# Side chains at the interface of a PhoU minibinder

The starting design is a 94-residue helical minibinder that the prediction cannot place with confidence on its target, the phosphate-specific transport system accessory protein PhoU from the Terrabacteria group.

Starting design: FDDDDNDPLDRLTEDDKRDVNLTFKLLKISEEKKKEYIKIIREEARKQGVNGQGFFTGLSYFLAAYLRYPGKPEEILEKTRELLRKMGEKLRAQ

Target: MTYRIRFDQELEELKISLIKMGDLVTKHIHRSLETFLKMNAQQAEEMIKKDKEVNDMEHAIEKECMRIILREQPVAKDLRLITSILKMITDLERIGDHAVDISKLTIFMEKTQEPFEVIEIHSMVKTSEEMIKQALESFVNQDLVIAEEVIKKDDLVDQDFYAIRQLVAKAIRESHIDADYAIYLMMVAKYLERIGDHAVNLAEWVIFSITGKHISD

Structure prediction before any mutation:
């Protein structure tokens, strides 16, 4: 079997692992928001422990990338693909960290009022999940159009963050929300906004893998 | 291109040079440090008799490791040298 055929087979296995890591972090985001809204400190402690799974997947993918370099003796365009994967797992791990951050807020929060429901916080999670999945799908398919669509979709996350800030500020002025709870809710919204930023980074690494250009130029 | 008469990447194809140079730029490694790292890796690869594919494998390892651990370039260089030495030992044992 030629070097090129073996590398392509191992790259396919890495793509599968990358998709699995993406599915895991999106599940953790969803569960961490659910845990926060229910003020479930016990479930939050469980979610923090489950972050080890994300870290283990990151380390496994990194080890496989380094093994491929050493064993398969890649050419420079293979280096660009491996570089993109190594940066993407960094961003996926950061996303997992922010899901942990949301769970940590839940642990310290005391129940001081009934949950203040804001549709936009659910929309942020849904949009971020779609962005992560689409970014990883765009890498698997080397599809520049999908990657660029992910970057544009972040405008929706930013709009939801802005809307939440305005709603919470109004609720504070009108004494419709407890101030401590409002602070925690805004911290959650900020972590979700950061998750959107990391999803944009995923798409930018896909664009780099295809074109050799990165927005930070 | 760098400023010197000998391109430190002259054994690579033009496409390979381009991707290596893009990776160094992405990592924001200065041209001075870039030349230094390439020189060290190439010298070890030559010493070990693996200056073709082994040089590029070593360079690829260095860049991937630097990307993950940018605060540790001296440790990464020494690990890269060790890998090149192992490649040379394996080649000589064949």
């Amino acid at each position: 079997m030629t070097y090129r055929i073996r590398f392509d087979q191992e790259l396919e296995e890495l793509k599968i692992s990358l998709i699995k890591m993406g599915d895991l972090v999106t599940k953790h985001i969803h569960r961490s928001l659910e845990t926060f809204l229910k003020m479930n400190a016990q479930q939050a402690e469980e979610m923090i422990k489950k972050d080890k799974e994300v870290n283990d997947m990151e380390h496994a993918i990194e080890k496989e990338c380094m093994r491929i370099i050493l064993r398969e003796q890649p050419v420079a365009k293979d280096l660009r693909l491996i570089t993109s994967i190594l940066k993407m797992i960094t961003d996926l791990e950061r996303i997992g960290d922010h899901a942990v951050d949301i769970s940590k807020l839940t642990i310290f929060m005391e129940k001081t009022q009934e949950p203040f429901e804001v549709i936009e916080i659910h929309s942020m999670v849904k949009t971020s999940e779609e962005m992560i999945k689409q970014a990883l799908e765009s890498f698997v398919n080397q599809d520049l159009v999908i990657a660029e669509e992910v970057i544009k979709k972040d405008d929706l996350v930013d709009q939801d963050f802005y809307a939440i800030r305005q709603l919470v500020a109004k609720a504070i002025r009108e004494s419709h929300i407890d101030a401590d709870y409002a602070i925690y809710l805004m911290m959650v919204a900020k972590y979700l906004e950061r998750i959107g930023d990391h999803a944009v980074n995923l798409a930018e690494w896909v664009i780099f893998s295809i074109t050799g250009k990165h927005i930070s130029d | 291109f760098d400023d010197d008469d000998n391109d430190p990447l002259d054994r690579l194809t033009e496409d390979d040079k381009r991707d290596v140079n893009l990776t160094f730029k992405l990592l924001k490694i200065s041209e001075e440090k870039k030349k230094e790292y390439i020189k060290i890796i190439r010298e070890e690869a030559r010493k070990q008799g693996v200056n073709g594919q082994g040089f590029f494998t070593g360079l690829s390892y260095f860049l991937a490791a630097y990307l993950r651990y940018p605060g540790k370039p001296e440790e990464i260089l020494e690990k890269t040298r060790e890998l090149l030495r192992k490649m040379g030992e394996k080649l000589r044992a064949q």

All structures and binding effects here are inferred by computation, not observed in experiments. Each round makes one mutation in the binder and compares the result with the parent sequence, meaning the best design so far.

## Round 1: L26A

Q: What does L26A, in the binder's first helix, do?

A: It is predicted to improve binding greatly and is carried forward. The binder now takes a definite pose, with A26 against the target's aromatic W205 and F208. Leucine's branched shape may fit poorly there, though without a reliable starting pose this remains an inference.

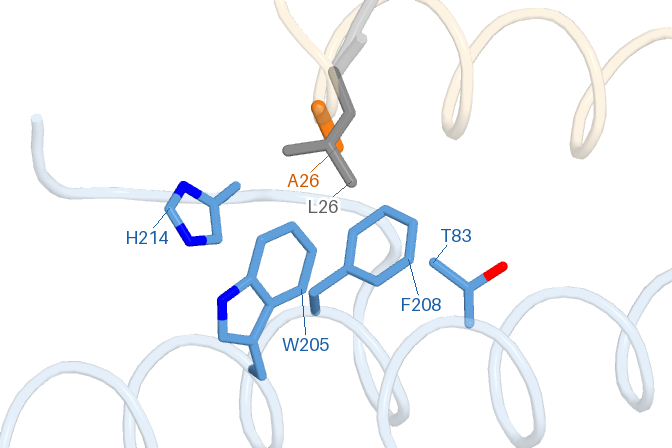
L26A beside target T83, W205, F208 and H214, with the old side chain gray, the new one orange and target residues blue. Dashes in these pictures mark polar contacts in a single prediction; only those that persist from model to model count as bonds in the text.

## Round 2: V50L

Q: How does V50L, in a binder loop, fare?

A: It comes out far behind in the prediction, so V50 stays. Neither residue makes lasting contact with PhoU. Elsewhere, binder D16 gains contact with target A76, but binder Q53 loses its hydrogen bond to the target's P74 backbone, and binder F56 leaves target L79. The larger side chain may shift the loop and the helix that follows.

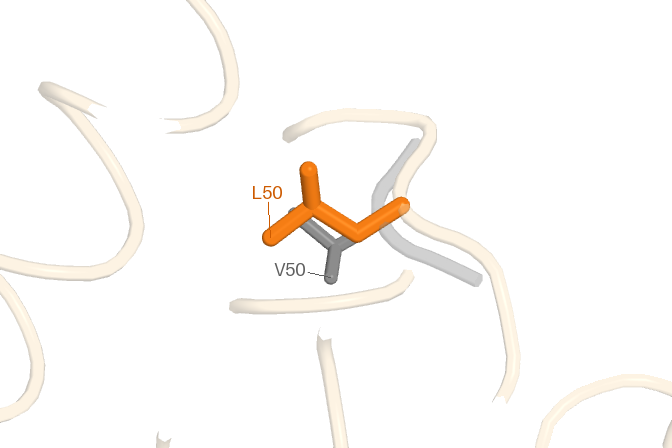
V50L, with no target residue near enough to be drawn.

## Round 3: R68K

Q: R68K exchanges one positive side chain for another in helix 3. What follows?

A: It is predicted to impair binding severely and is dropped. Arginine forms salt bridges with target E58 and E62. Lysine keeps the packing against target E62 and L86 and the hydrogen bond to T90, but bridges only to E58. Its single amino group probably cannot span both carboxylates as arginine's broad tip does.

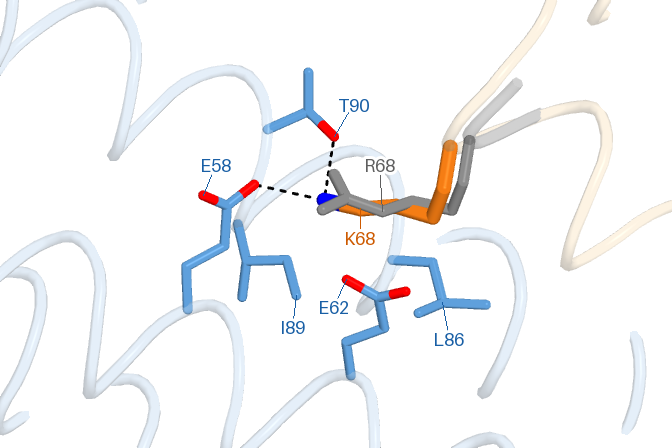
R68K among target E58, E62, L86, I89 and T90.

## Round 4: Y61I

Q: What is the effect of Y61I in helix 3?

A: It is predicted to destabilize the complex, and Y61 remains. Tyrosine lies across target M66 and L70, whereas isoleucine meets I69 and L70. The shorter, branched side chain loses M66, suggesting that the ring covers this hydrophobic patch better.

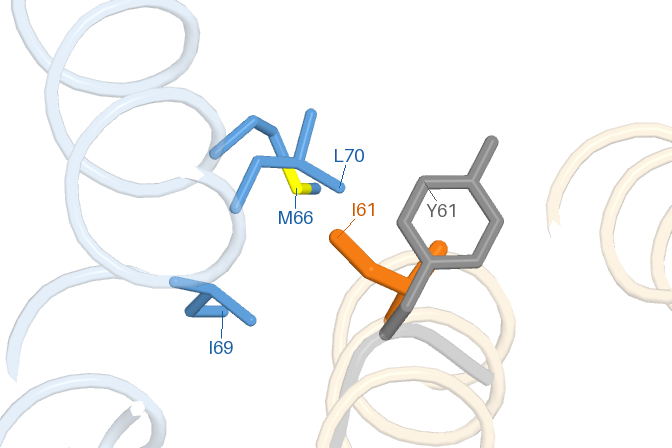
Y61I near target M66, I69 and L70.

## Round 5: D16Q

Q: D16Q removes a negative charge from helix 1. How does it compare?

A: It comes out ahead in the prediction and joins the parent sequence. Aspartate only grazes target V75 and A76, while glutamine settles against A76. Binder T23 also gains contact with target T83. A longer, neutral side chain plausibly suits this nonpolar spot better than a carboxylate.

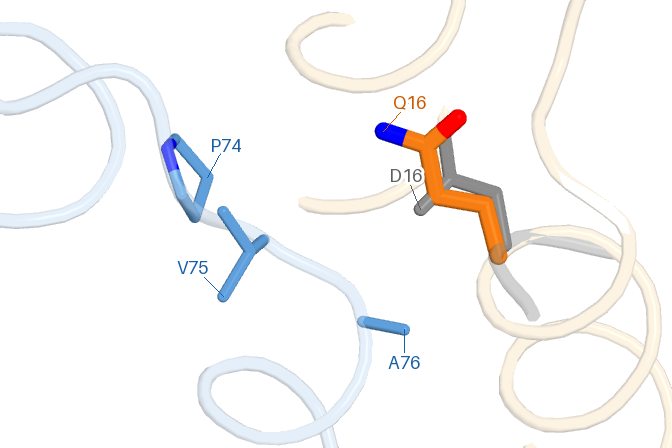
D16Q beside target P74, V75 and A76.

## Round 6: R68F

Q: What happens when R68F puts an aromatic ring in helix 3?

A: The mutation is predicted to be very harmful and is discarded. Phenylalanine finds no stable contact, giving up arginine's salt bridges to target E58 and E62, its hydrogen bond to T90 and its packing against L86. A ring without a polar group seems poorly matched to this acidic site.

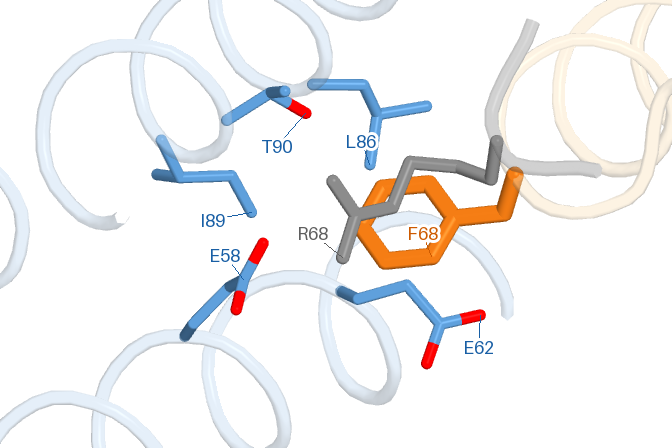
R68F with target E58, E62, L86, I89 and T90.

## Round 7: L22N

Q: How does the polar substitution L22N in helix 1 turn out?

A: It is predicted to be harmless, but brings no gain, so L22 stays. Both residues rest on target G212, and asparagine adds a hydrogen bond to its backbone. Losses elsewhere may offset that bond: binder T23 leaves target T83, and binder K28 loses a salt bridge to target D217.

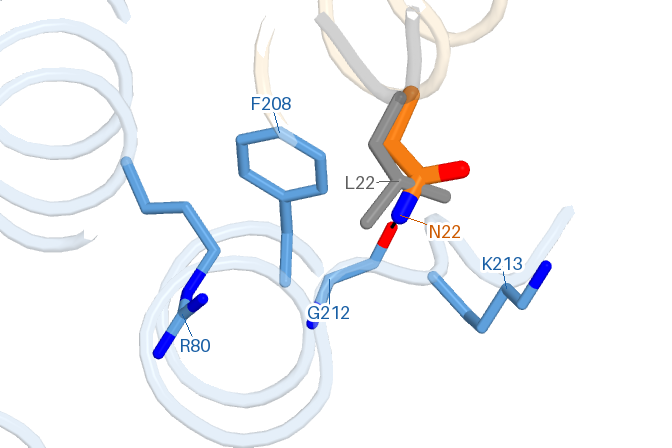
L22N near target R80, F208, G212 and K213.

## Round 8: L67A

Q: L67A shortens a side chain in helix 3. What is the result?

A: It is predicted to stabilize the complex and is kept. Leucine touches target T83, L86 and K87. Alanine retains only K87, but its backbone now hydrogen-bonds to that residue. Binder L27 also gains packing against target K87, and binder Y69 against target E62. Removing bulk may let neighboring parts of the binder settle closer.

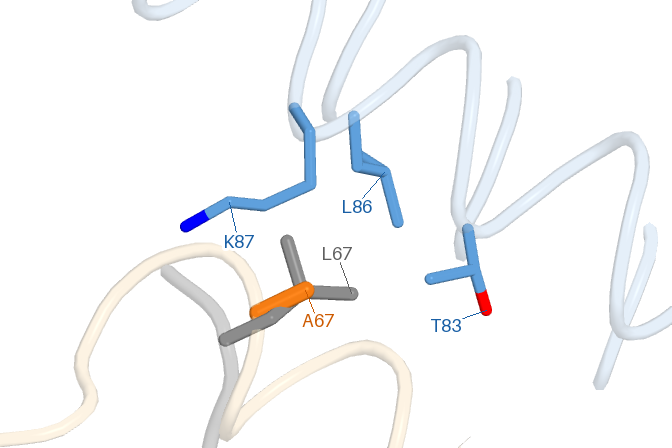
L67A beside target T83, L86 and K87.

## Round 9: K28R

Q: What does K28R do in the loop after helix 1?

A: It comes out level in the prediction and is not adopted. Lysine brushes target H214, S216 and D217, while arginine hydrogen-bonds to H214 and the S216 backbone. Such bonds may do little more than replace bonds to water.

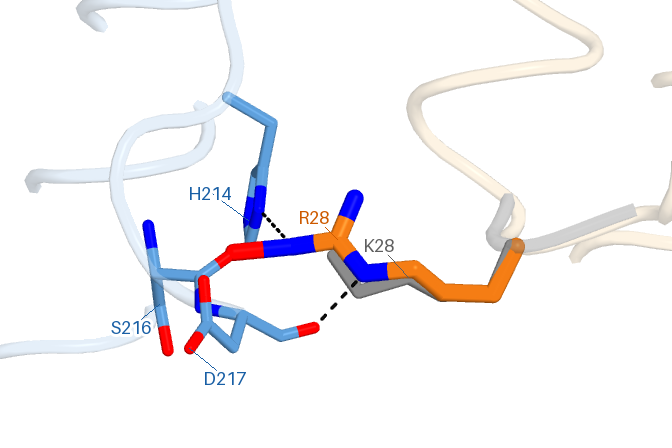
K28R near target H214, S216 and D217.

## Round 10: T57V

Q: T57V replaces a hydroxyl with a methyl group in helix 3. Does predicted binding change?

A: Hardly at all, and T57 stays. Threonine lightly touches target I69, Q73 and P74, whereas valine sits against P74. That added nonpolar contact is apparently too small to matter.

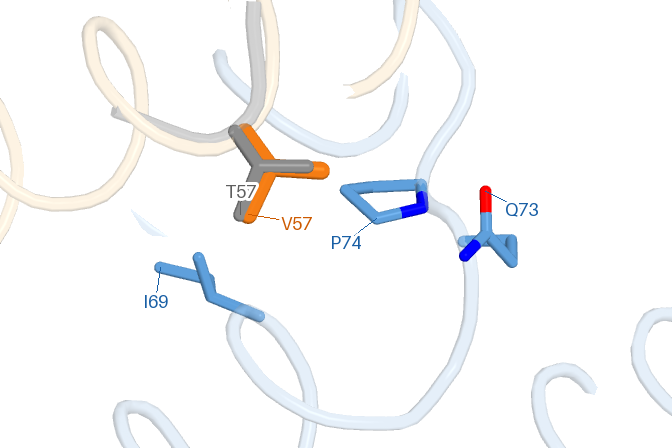
T57V beside target I69, Q73 and P74.

## Round 11: A26R

Q: How does A26R, a long, charged replacement in helix 1, fare?

A: It is predicted to be harmless, and the parent sequence keeps A26. Both residues contact target W205, F208 and H214. Small size alone therefore cannot explain round 1. Flexible arginine may lie along the rings in a way that leucine cannot.

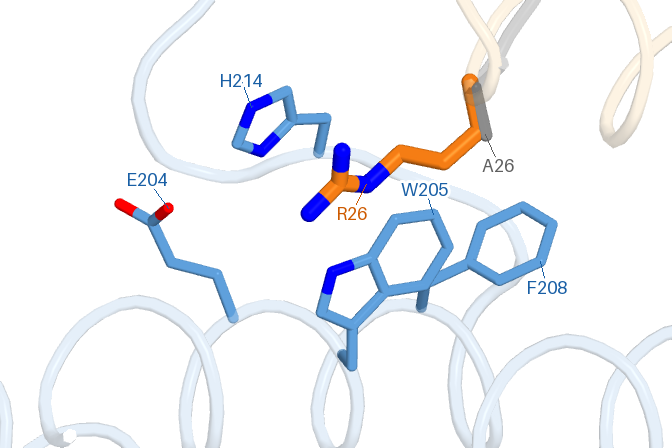
A26R with target E204, W205, F208 and H214.

## Round 12: D15E

Q: What comes of lengthening an acidic side chain in helix 1 with D15E?

A: Predicted binding is about the same, so D15 remains. Either residue only skims target A76, as expected at the rim of an interface. Binder T57 gains contact with target I69, without evident benefit.

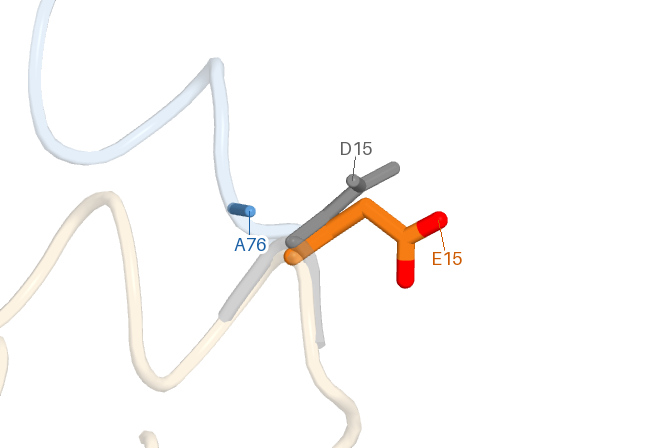
D15E near target A76.

## Round 13: F56S

Q: What is the effect of F56S in helix 3?

A: It is predicted to impair binding and is set aside. Phenylalanine covers target P74, V75, A76 and L79, while serine scarcely reaches V75. Binder Q16 shifts from target A76 to V75, and binder D19 loses packing against target R80. New hydrogen bonds from binder Q53 and T57 to target Q73 apparently cannot replace the lost hydrophobic cover.

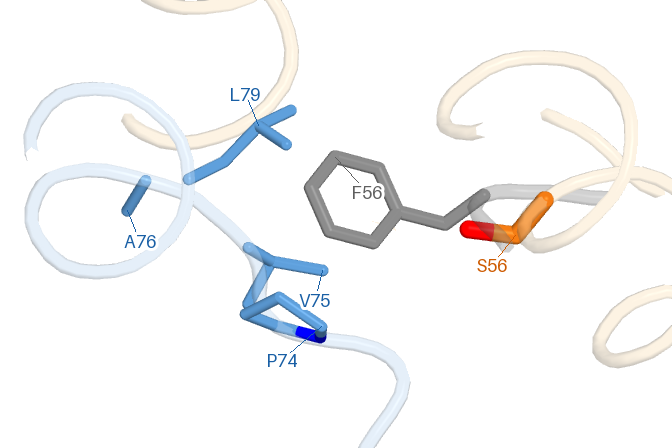
F56S beside target P74, V75, A76 and L79.

## Round 14: F56M

Q: How does F56M compare at the same position?

A: It draws level in the prediction, and F56 stays. Methionine makes only light contact with target P74 and L79. Binder D19 gains a hydrogen bond to the target's K77 backbone, while binder T23, Q53 and Y61 lose interactions with target L79, P74 and L70, respectively. The contacts do not explain the tie, though methionine does preserve nonpolar bulk.

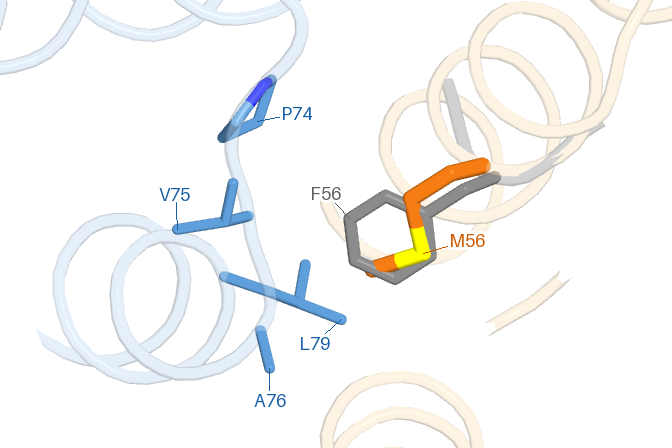
F56M near target P74, V75, A76 and L79.

## Round 15: R68Y

Q: What happens with R68Y in helix 3?

A: It is predicted to be harmless, though R68 is retained. Tyrosine keeps arginine's packing against target E58, E62, L86 and I89 and hydrogen-bonds to E58. The salt bridges and the bond to target T90 disappear, as do binder Y69's contacts with target E62.

The contrast with phenylalanine suggests that the hydroxyl anchors the ring, so charge appears dispensable. Lysine's result suggests that a polar tip alone is insufficient. Both of those mutations, however, are made in earlier parent sequences.

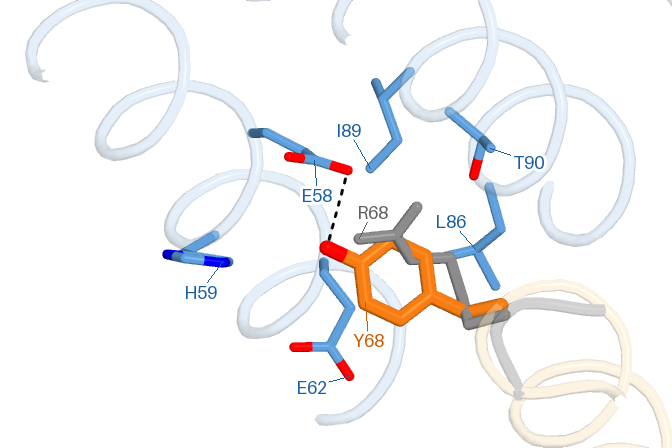
R68Y among target E58, H59, E62, L86, I89 and T90.

## Round 16: F56Y

Q: F56Y adds a hydroxyl to a ring in helix 3. What follows?

A: Predicted binding is essentially unchanged, and F56 stays. Tyrosine still covers target P74, V75 and A76 and hydrogen-bonds to the V75 and A76 backbone, but loses L79. The polar gain and nonpolar loss may cancel.

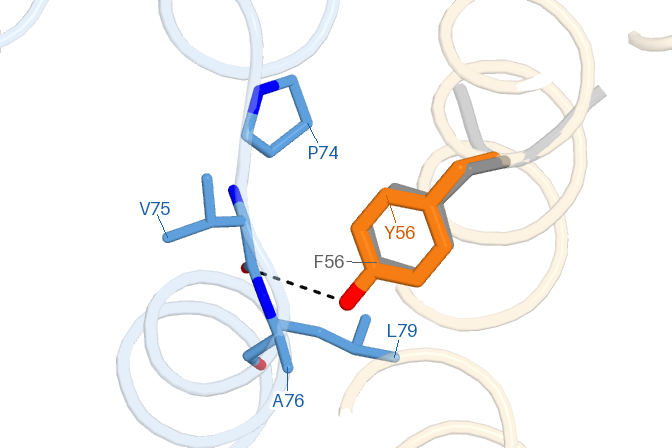
F56Y with target P74, V75, A76 and L79.

## The resulting design

The best design carries L26A, D16Q and L67A. It comes out far ahead of the start in the prediction, with a confidently modelled interface.

Final sequence: FDDDDNDPLDRLTEDQKRDVNLTFKALKISEEKKKEYIKIIREEARKQGVNGQGFFTGLSYFLAAYARYPGKPEEILEKTRELLRKMGEKLRAQ

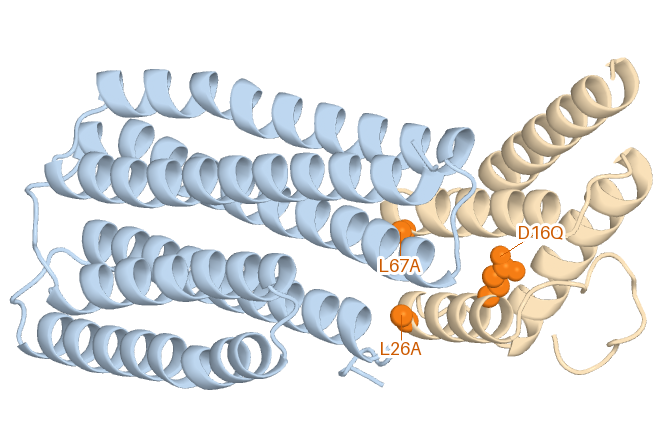
The whole final complex, with the target pale blue, the binder pale orange and the side chains changed by L26A, D16Q and L67A as orange spheres.

## What PhoU wants from a binder

Binder helices 1 and 3 carry most of the modelled interface. In helix 1, the predictions favor alanine or arginine over leucine at position 26, facing target W205 and F208, and glutamine over aspartate at 16, beside target A76. Binder D19 forms a salt bridge with target R80, though no round tests its importance.

In helix 3, they favor a large, mostly nonpolar residue at 56 (phenylalanine, tyrosine or methionine) near target P74 through L79. Tyrosine is preferred at 61, over target M66 and L70, and alanine at 67, beside target K87. Position 68 does best with arginine or tyrosine, which combine a flat surface with a hydrogen-bond donor that reaches target E58.

The predictions argue against serine at binder position 56, isoleucine at 61, lysine or phenylalanine at 68, and leucine at 50, even though that loop residue has no lasting target contact. Extra hydrogen bonds from binder positions 22, 28 and 56 bring no predicted advantage.